# An antibody against an RNase H-like domain

The target is a reverse transcriptase RNase H-like domain-containing protein from Austropuccinia psidii MF-1. The binder is an antibody Fv, numbered sequentially along each chain. Every structure and binding outcome here is computed rather than measured.

Target: MKKIKYSLTNAPLLLIPDWKLPFKLYIDACDEGLGAALHQVQIVTEKPYEGPICFISRQIKPTGARYGASQMECLCLFWALEKLHYYLDGSMFEVITDFNALKSLLNMNTPNRQMLRWLISIQEYRGNMIIVHKAENIHKNSDGLSR

Starting design: VH: QVQLPESGPRLVKPSETLSLTCSVSGESINSRFNYWTWIRQHPGKGLEWIGNIRAGRTANYSPSLKTRLTISIDTSKNQFYLRLNSATAADTAVYYCARKGFVLNEDGNDDYVIDVWGQGTTVTVSS VL: DIVMTQSPLSLPVTPGEPASISCRSSQSLVDSDGIILLDWYLQKPGQSPQLLIYLASIRFSGVPDRFSGSGSGTYFTLKISRVEAEDVGVYYCMQNDDYTGTFGQGTKVEIK

Folding the sequences together gives this model.
Amino acid sequence: MKKIKYSLTNAPLLLIPDWKLPFKLYIDACDEGLGAALHQVQIVTEKPYEGPICFISRQIKPTGARYGASQMECLCLFWALEKLHYYLDGSMFEVITDFNALKSLLNMNTPNRQMLRWLISIQEYRGNMIIVHKAENIHKNSDGLSR
Amino acid sequence: QVQLPESGPRLVKPSETLSLTCSVSGESINSRFNYWTWIRQHPGKGLEWIGNIRAGRTANYSPSLKTRLTISIDTSKNQFYLRLNSATAADTAVYYCARKGFVLNEDGNDDYVIDVWGQGTTVTVSS
Amino acid sequence: DIVMTQSPLSLPVTPGEPASISCRSSQSLVDSDGIILLDWYLQKPGQSPQLLIYLASIRFSGVPDRFSGSGSGTYFTLKISRVEAEDVGVYYCMQNDDYTGTFGQGTKVEIK
């Protein structure tokens, strides 16, 4: 919530997608809900510019602690792919996450039933998707905005 | 608004193939997150699940119909199909297409549910 | 094969009074994570079915709070706290499985 509010307050230039270029999908799951931002690096005024294309969010009340942190991050990725499939289906993209173990979680041999349902759909993107862990400085700022 | 009109012949002769089309409007059928579903309702009786399909995956079928049943999808036409071979009078029903889609509420409850239904089409199997 | 059995099959009601419908399954509908895989649908006269309740007790978006679901294991209940005229129709419970689905026979709710 706070991350999205700050982005709107700073009035970033919203990009129109260039379908020939890869996307960046930032995801963040916290005890207040799910958030994602879709970005692209384009040439704007003859210089590279990374900018947002769209933002999505969903409030999950803190009492909705049905899932642990790892399950919530997986759910956030699944949800973001579902909401943004118009952009991401058939496109190359990076998933930017502050959850260090997401890549290993996506390769689990024995996920529980609920995670398996999400992972089946996530695996459809595996050939086009790269998981990237954020640097420490970015995680510090994200934690302050998400928590 | 997602809509799921069914179409196809309303009268089918015994031993012939029952074939129906569901035309999806308002969203792409190429969503890997939806199970495109067939359900039928016999005259004066309840609902019966027939099967479903996701784009890019093989179909799931009711065990009682599996040997006669084919469900397929054509993403270029935004349609999915039902074929039921060797029709009998017992296949007379109203046939619905439906979407089993993902839902998530503010309390963190999530599931796959049948959240969109077609209007239904009546198919009669008789001489 | 899971069998879903509803009771009663016919339920005449007076507007403003409560109503209760039960559903039994031949097998537990609780998965390995404790999730209850039962849905309720309403088919109003001349209409396609519509979702009311999922996960045994969670109201779908836009469903009035007079509808409530409960139960676990093999026995489930749908309650309407005050029946309105628009609540007439056939109510179905459904076992919601990843690979199949199974409906109960239906309960016809009608005004006395």

In the starting design, heavy-chain Phe33 nestles among the target's Phe78, Leu81, Glu82, Ser121 and Tyr125. Heavy-chain arginines meet target Asp89 and Glu124, while the long CDR-H3 reaches toward the target strand carrying Arg58 and Lys61. Light-chain aspartates pair with target Arg113 and Arg117. Each variant is compared with the parent, the best design so far.

## CDR-H1 and the other heavy-chain loops

The first variant combines heavy-chain Arg32Pro and Gly56Arg, and its affinity is predicted to be higher than the parent's. Position 32 gives up its salt bridge to target Asp89, but the proline rests against target His85, Glu124 and Tyr125, with a backbone hydrogen bond to Ser121. Arg56 bridges both Asp89 and Glu124, where glycine made no lasting contact. The pair plausibly adds packing while relocating the positive charge. Both swaps carry forward.

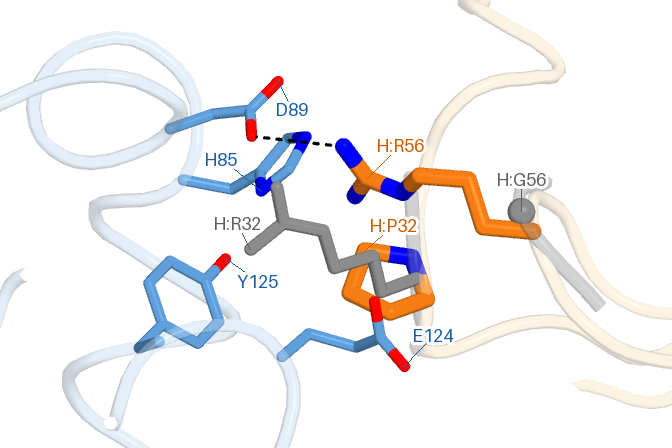
Heavy-chain Arg32Pro and Gly56Arg near target His85, Asp89, Glu124 and Tyr125, with old side chains gray, new ones orange and target residues blue. Throughout, dashed lines are the polar contacts of just the one model drawn; the text counts only contacts that most of the models share.

The heavy-chain Phe33Tyr and Arg56Lys variant probably binds much less strongly. The model cannot place it reliably, so there are no new contacts to read. A hydroxyl may be unwelcome in Phe33's largely hydrophobic pocket, or lysine may span two target acids less well than arginine. The parent stays.

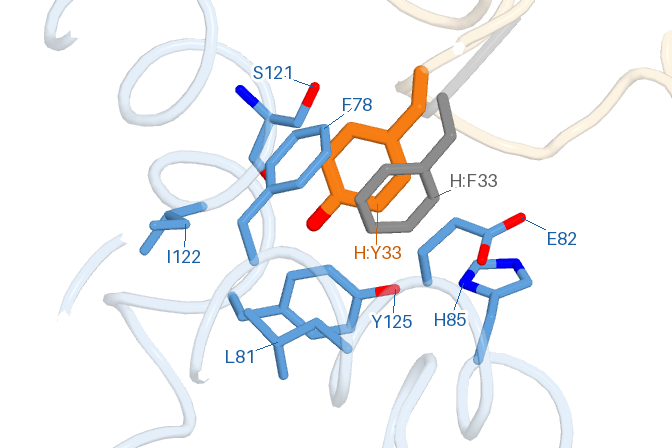
Heavy-chain Phe33Tyr, laid onto the parent's pose, among target Phe78, Leu81, Glu82 and Tyr125.

Following heavy-chain Ser31Pro and Gly108Arg, the antibody is expected to bind far more weakly. Pro31 leans on target His85, which serine only grazed. Arg108 reaches well beyond the glycine, packing against target Ile60, Ala65 and Met72 and hydrogen bonding to the target backbone at Asp31 and Lys61. Meanwhile, heavy-chain Arg56 loses target Asp89, and heavy-chain Asp110 loses target Trp118. The new contacts may come at the price of strained loops, and neither swap is kept.

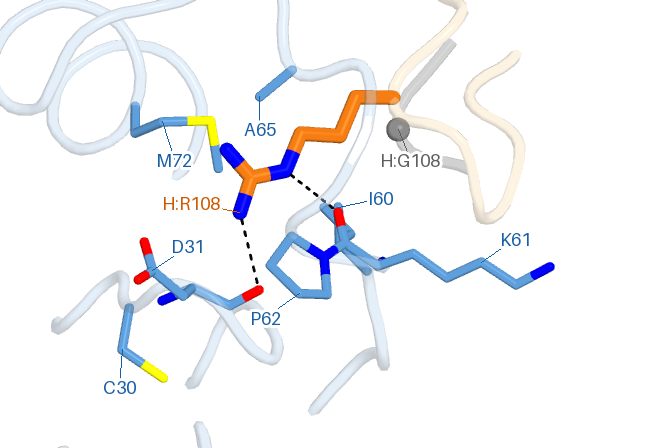
Heavy-chain Gly108Arg beside target Asp31, Ile60, Lys61, Ala65 and Met72.

Next come heavy-chain Pro32Phe and Phe33Ile: predicted binding falls far below the parent's. No trustworthy pose emerges. Moving the aromatic ring one position along may crowd the target helices, while branched isoleucine may fill Phe33's pocket poorly. The parent is retained.

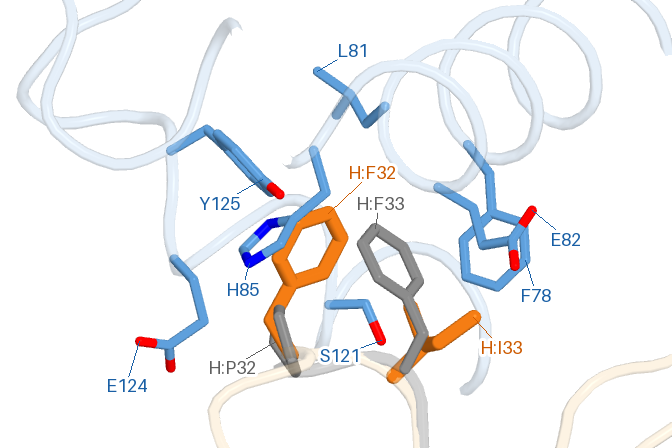
Heavy-chain Pro32Phe and Phe33Ile, overlaid on the parent's pose, near target Phe78, His85, Glu124 and Tyr125.

## CDR-H2 and CDR-H3

With heavy-chain Arg57Gly and Glu106Asp, modelled binding goes up. Gly57 gives up arginine's links to target Ile120 and Glu124, but heavy-chain Arg54 takes over the Glu124 salt bridge. The shorter Asp106 keeps its backbone hydrogen bond with target Lys61 and switches its salt bridge from Lys61 to Arg58. Thinning out three clustered arginines may let the other two settle, though either swap could be responsible. This becomes the parent.

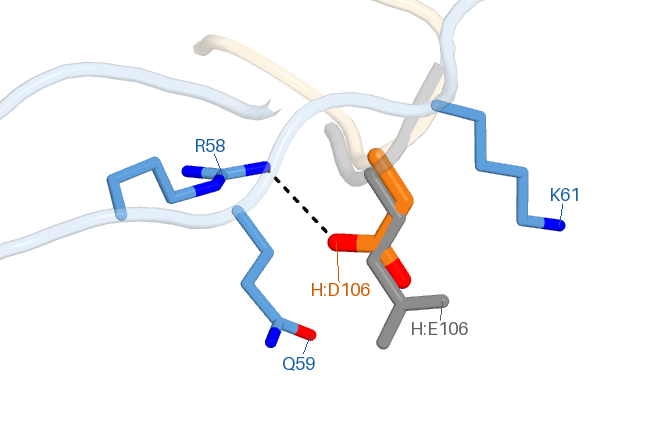
Heavy-chain Glu106Asp beside target Arg58, Gln59 and Lys61.

Binding after heavy-chain Leu104Tyr and Asn109His is predicted to be stronger. Leucine lay against target Arg58 and Ile60. Tyrosine keeps Arg58, extends to Trp79, Glu82 and Lys83, and hydrogen bonds to Glu82, so a ring with a polar tip seems suited to this mixed surface. His109 preserves asparagine's hydrogen bond to target Arg66 and adds packing there. Heavy-chain Asp110 also replaces Asp106 as the charge partner of target Arg58. Both swaps join the parent.

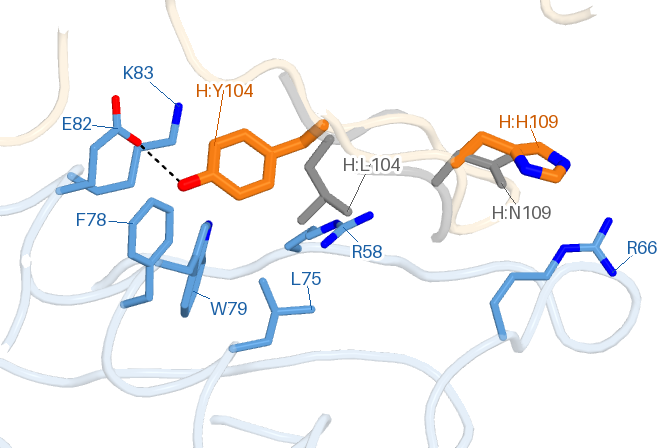
Heavy-chain Leu104Tyr and Asn109His with target Arg58, Arg66, Trp79, Glu82 and Lys83.

For heavy-chain Arg54Lys with Tyr112Leu, computed affinity is much lower than the parent's. Lys54 loses the salt bridge to target Glu124 and only brushes Ile120 and Ser121. Leu112 scarcely reaches target Arg117, which the tyrosine rested against. Both swaps look conservative, but arginine's broad charged tip and tyrosine's flat face may be hard to replace here. Neither is kept.

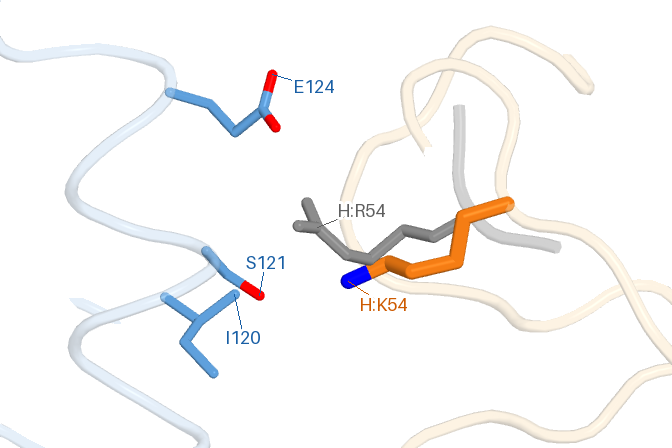
Heavy-chain Arg54Lys near target Ile120, Ser121 and Glu124.

## Around the target's arginines

The variant with heavy-chain Tyr104Arg and light-chain Asp98Glu probably binds far less strongly. Its placement is too uncertain to yield contacts. Arg104 would bring positive charge near target Arg58 and Lys83, and the longer Glu98 might upset the salt bridges aspartate makes with target Arg113 and Arg117. The parent stands.

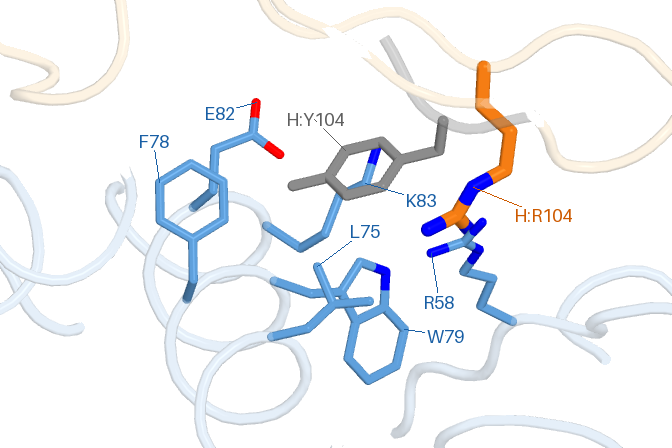
Heavy-chain Tyr104Arg, superimposed on the parent's pose, near target Arg58, Trp79, Glu82 and Lys83.

Following heavy-chain Asn105Pro and Asp110Thr, the antibody is predicted to bind more weakly. Proline, which has no backbone NH, loses position 105's hydrogen bond to target Arg58, although heavy-chain Tyr104 picks one up. Neutral Thr110 still hydrogen bonds to target Tyr67 but forfeits the Arg58 salt bridge, and heavy-chain His109 lets go of target Arg66. The loop's hold on these arginines appears looser, and the swaps are dropped.

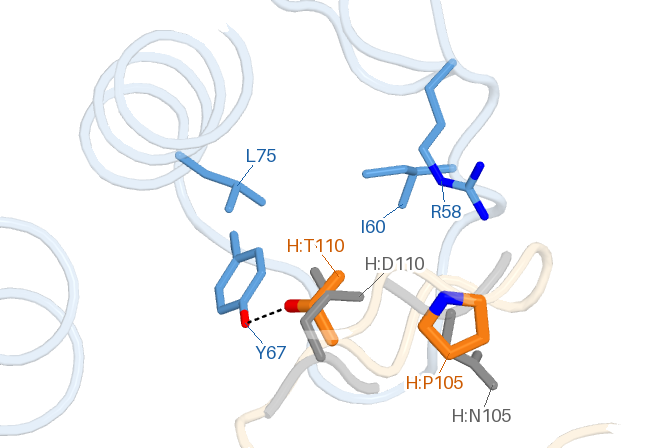
Heavy-chain Asn105Pro and Asp110Thr beside target Arg58, Ile60 and Tyr67.

Heavy-chain Ser31Tyr with Asp110Thr: expected binding is far below the parent's. Tyr31 keeps serine's contact with target His85 and adds hydrogen bonds to Glu82, but heavy-chain Asn30 loses target Asp89 and heavy-chain Pro32 loses target Tyr125. This time Thr110 holds neither Arg58 nor Tyr67 on the target. Losing the acid is a plausible cost in both Thr110 variants, and the bulky tyrosine may also nudge CDR-H1. The parent is unchanged.

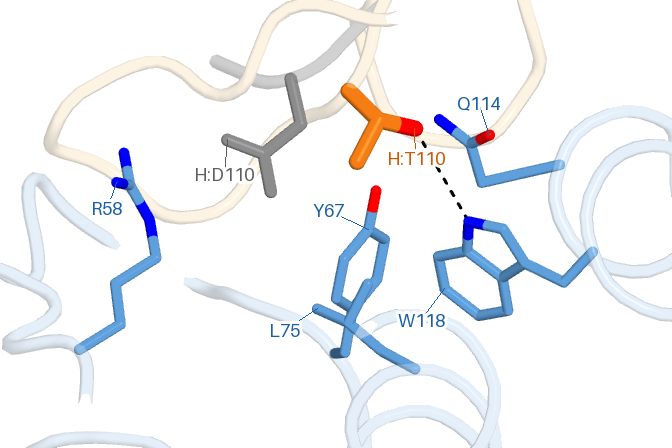
Heavy-chain Asp110Thr among target Arg58, Tyr67, Leu75, Gln114 and Trp118.

## CDR-L1 and the heavy-chain loops

With heavy-chain Gly57Leu and light-chain Asp33Asn, modelled binding goes down. Leu57 touches target Glu124, which glycine left alone, and heavy-chain Arg54 loses its salt bridge there. As with the original Arg57, a side chain at this position may compete with Arg54. Asn33 keeps aspartate's hydrogen bond to target Asn112 but not its packing, and light-chain Asp31 loses its salt bridge to target Arg113. Neither swap carries forward.

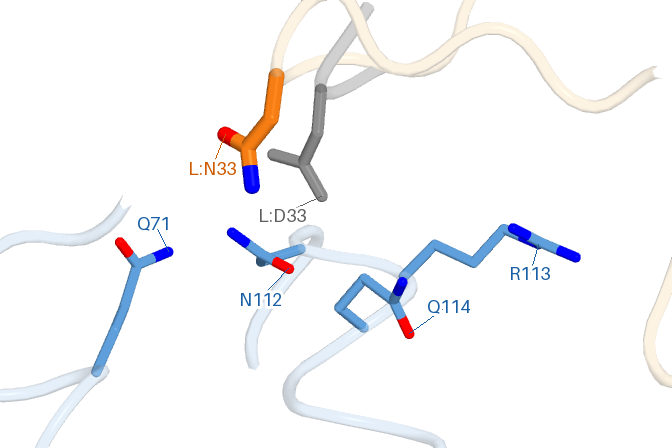
Light-chain Asp33Asn near target Asn112, Arg113 and Gln114.

Binding after heavy-chain Phe102Lys and light-chain Asp33Asn is predicted to be much weaker. Lys102 trades packing on target Phe78 and Trp118 for a salt bridge to Glu82, and the antibody shifts position. Asn33 leaves target Asn112 for Tyr67 and Gln71, while heavy-chain Pro32 loses its hold on target Ser121 and Glu124. A charge is probably a poor substitute for a ring on this aromatic patch, though the light-chain swap may contribute. The parent remains.

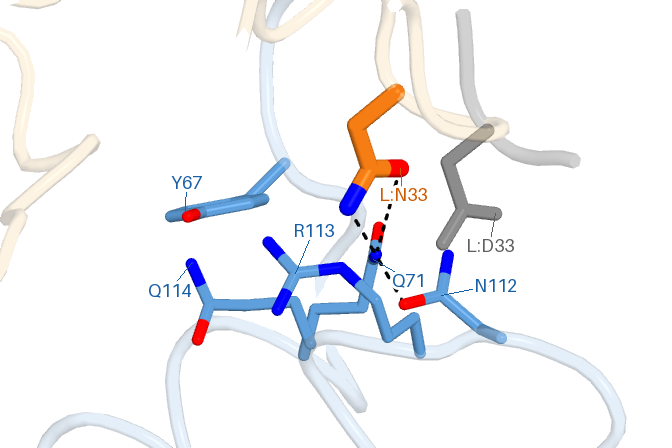
Light-chain Asp33Asn with target Tyr67, Gln71, Asn112 and Arg113.

## CDR-H3 beside target Trp79

For heavy-chain Tyr104Leu with Asn105Asp, predicted affinity is lower than the parent's. Leucine contacts target Arg58 but gives up Trp79, Glu82 and Lys83, while Asp105 keeps the same backbone hydrogen bond to Arg58. That target arginine also trades its salt bridge from heavy-chain Asp110 to Asp106. The result fits the earlier suggestion that tyrosine's reach is useful, without isolating it. These swaps are set aside.

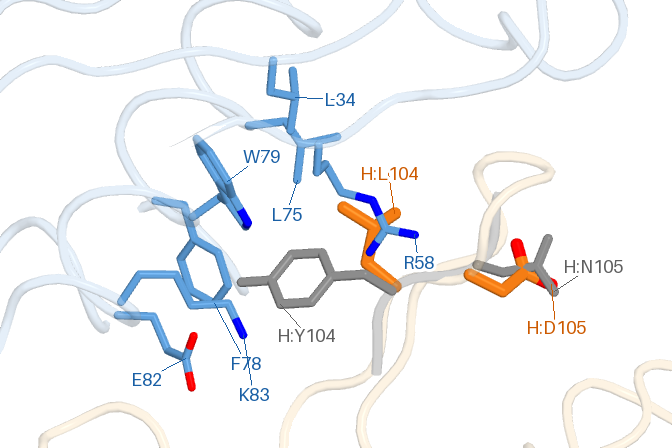
Heavy-chain Tyr104Leu and Asn105Asp near target Arg58, Trp79, Glu82 and Lys83.

The heavy-chain Tyr104Gly and Asp106Tyr variant probably binds much less strongly. Gly104 makes only a backbone hydrogen bond to target Arg58. Tyr106 abandons the backbone pairing with target Lys61 to pack against Leu34, Arg58, Ile60, Leu75 and Trp79. The relocated ring apparently cannot make up for the lost contacts, so the parent is kept.

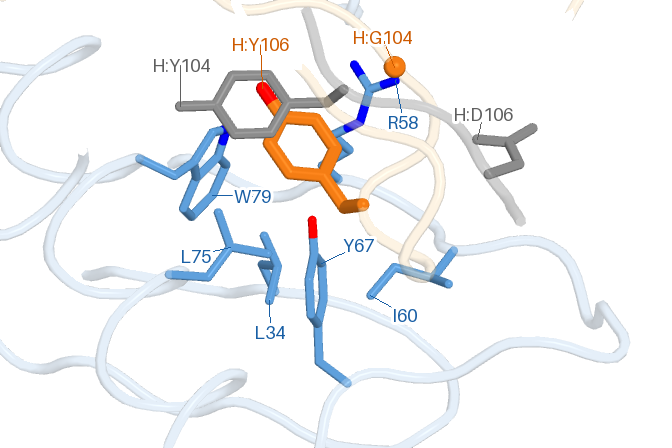
Heavy-chain Tyr104Gly and Asp106Tyr, with the parent laid onto the new pose, near target Leu34, Arg58, Ile60, Leu75 and Trp79.

## The whole interface

The best design carries heavy-chain Arg32Pro, Gly56Arg, Arg57Gly, Leu104Tyr, Glu106Asp and Asn109His. It is predicted to bind far more strongly than the starting design, with a confidently modelled interface.

Final design: VH: QVQLPESGPRLVKPSETLSLTCSVSGESINSPFNYWTWIRQHPGKGLEWIGNIRARGTANYSPSLKTRLTISIDTSKNQFYLRLNSATAADTAVYYCARKGFVYNDDGHDDYVIDVWGQGTTVTVSS VL: DIVMTQSPLSLPVTPGEPASISCRSSQSLVDSDGIILLDWYLQKPGQSPQLLIYLASIRFSGVPDRFSGSGSGTYFTLKISRVEAEDVGVYYCMQNDDYTGTFGQGTKVEIK

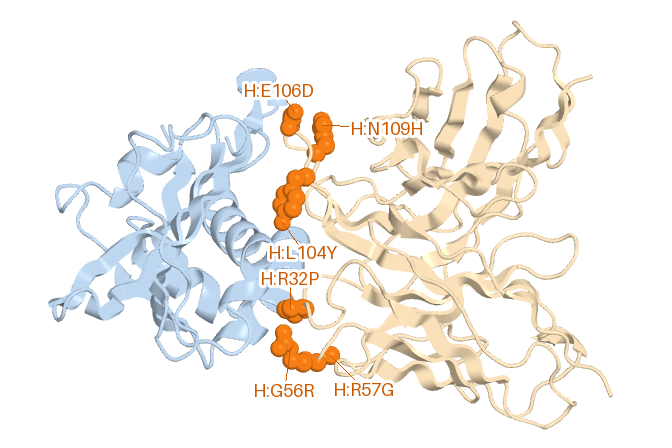
The final complex, with the target pale blue, the binder pale orange and side chains that differ from the start as orange spheres.

Because the swaps came in pairs, single-position preferences remain inferences. The predictions favor an aromatic core on the heavy chain: Phe33 in the pocket by target Phe78 and Tyr125, with compact Pro32 alongside, Phe102 against target Phe78 and Trp118, and Tyr104 reaching target Trp79 and Glu82.

Around that core, they favor complementary charge. Heavy-chain Arg54 and Arg56 cover the target's acidic Asp89 and Glu124 patch, with glycine at 57 leaving room. Heavy-chain Asp110 meets target Arg58, and light-chain Asp31 and Asp98 serve the target's Arg113 and Arg117 patch. Heavy-chain Asn105 and Asp106 hold the target strand through their backbones, while heavy-chain His109 and Tyr112 rest on target Arg66 and Arg117.

The predictions argue against replacing the core rings, trading those heavy-chain arginines for lysine, neutralizing heavy-chain Asp110 or light-chain Asp33, and enlarging heavy-chain Ser31 or Gly108. Extra contacts from a bulky side chain are no guarantee of better predicted binding when established ones slip away.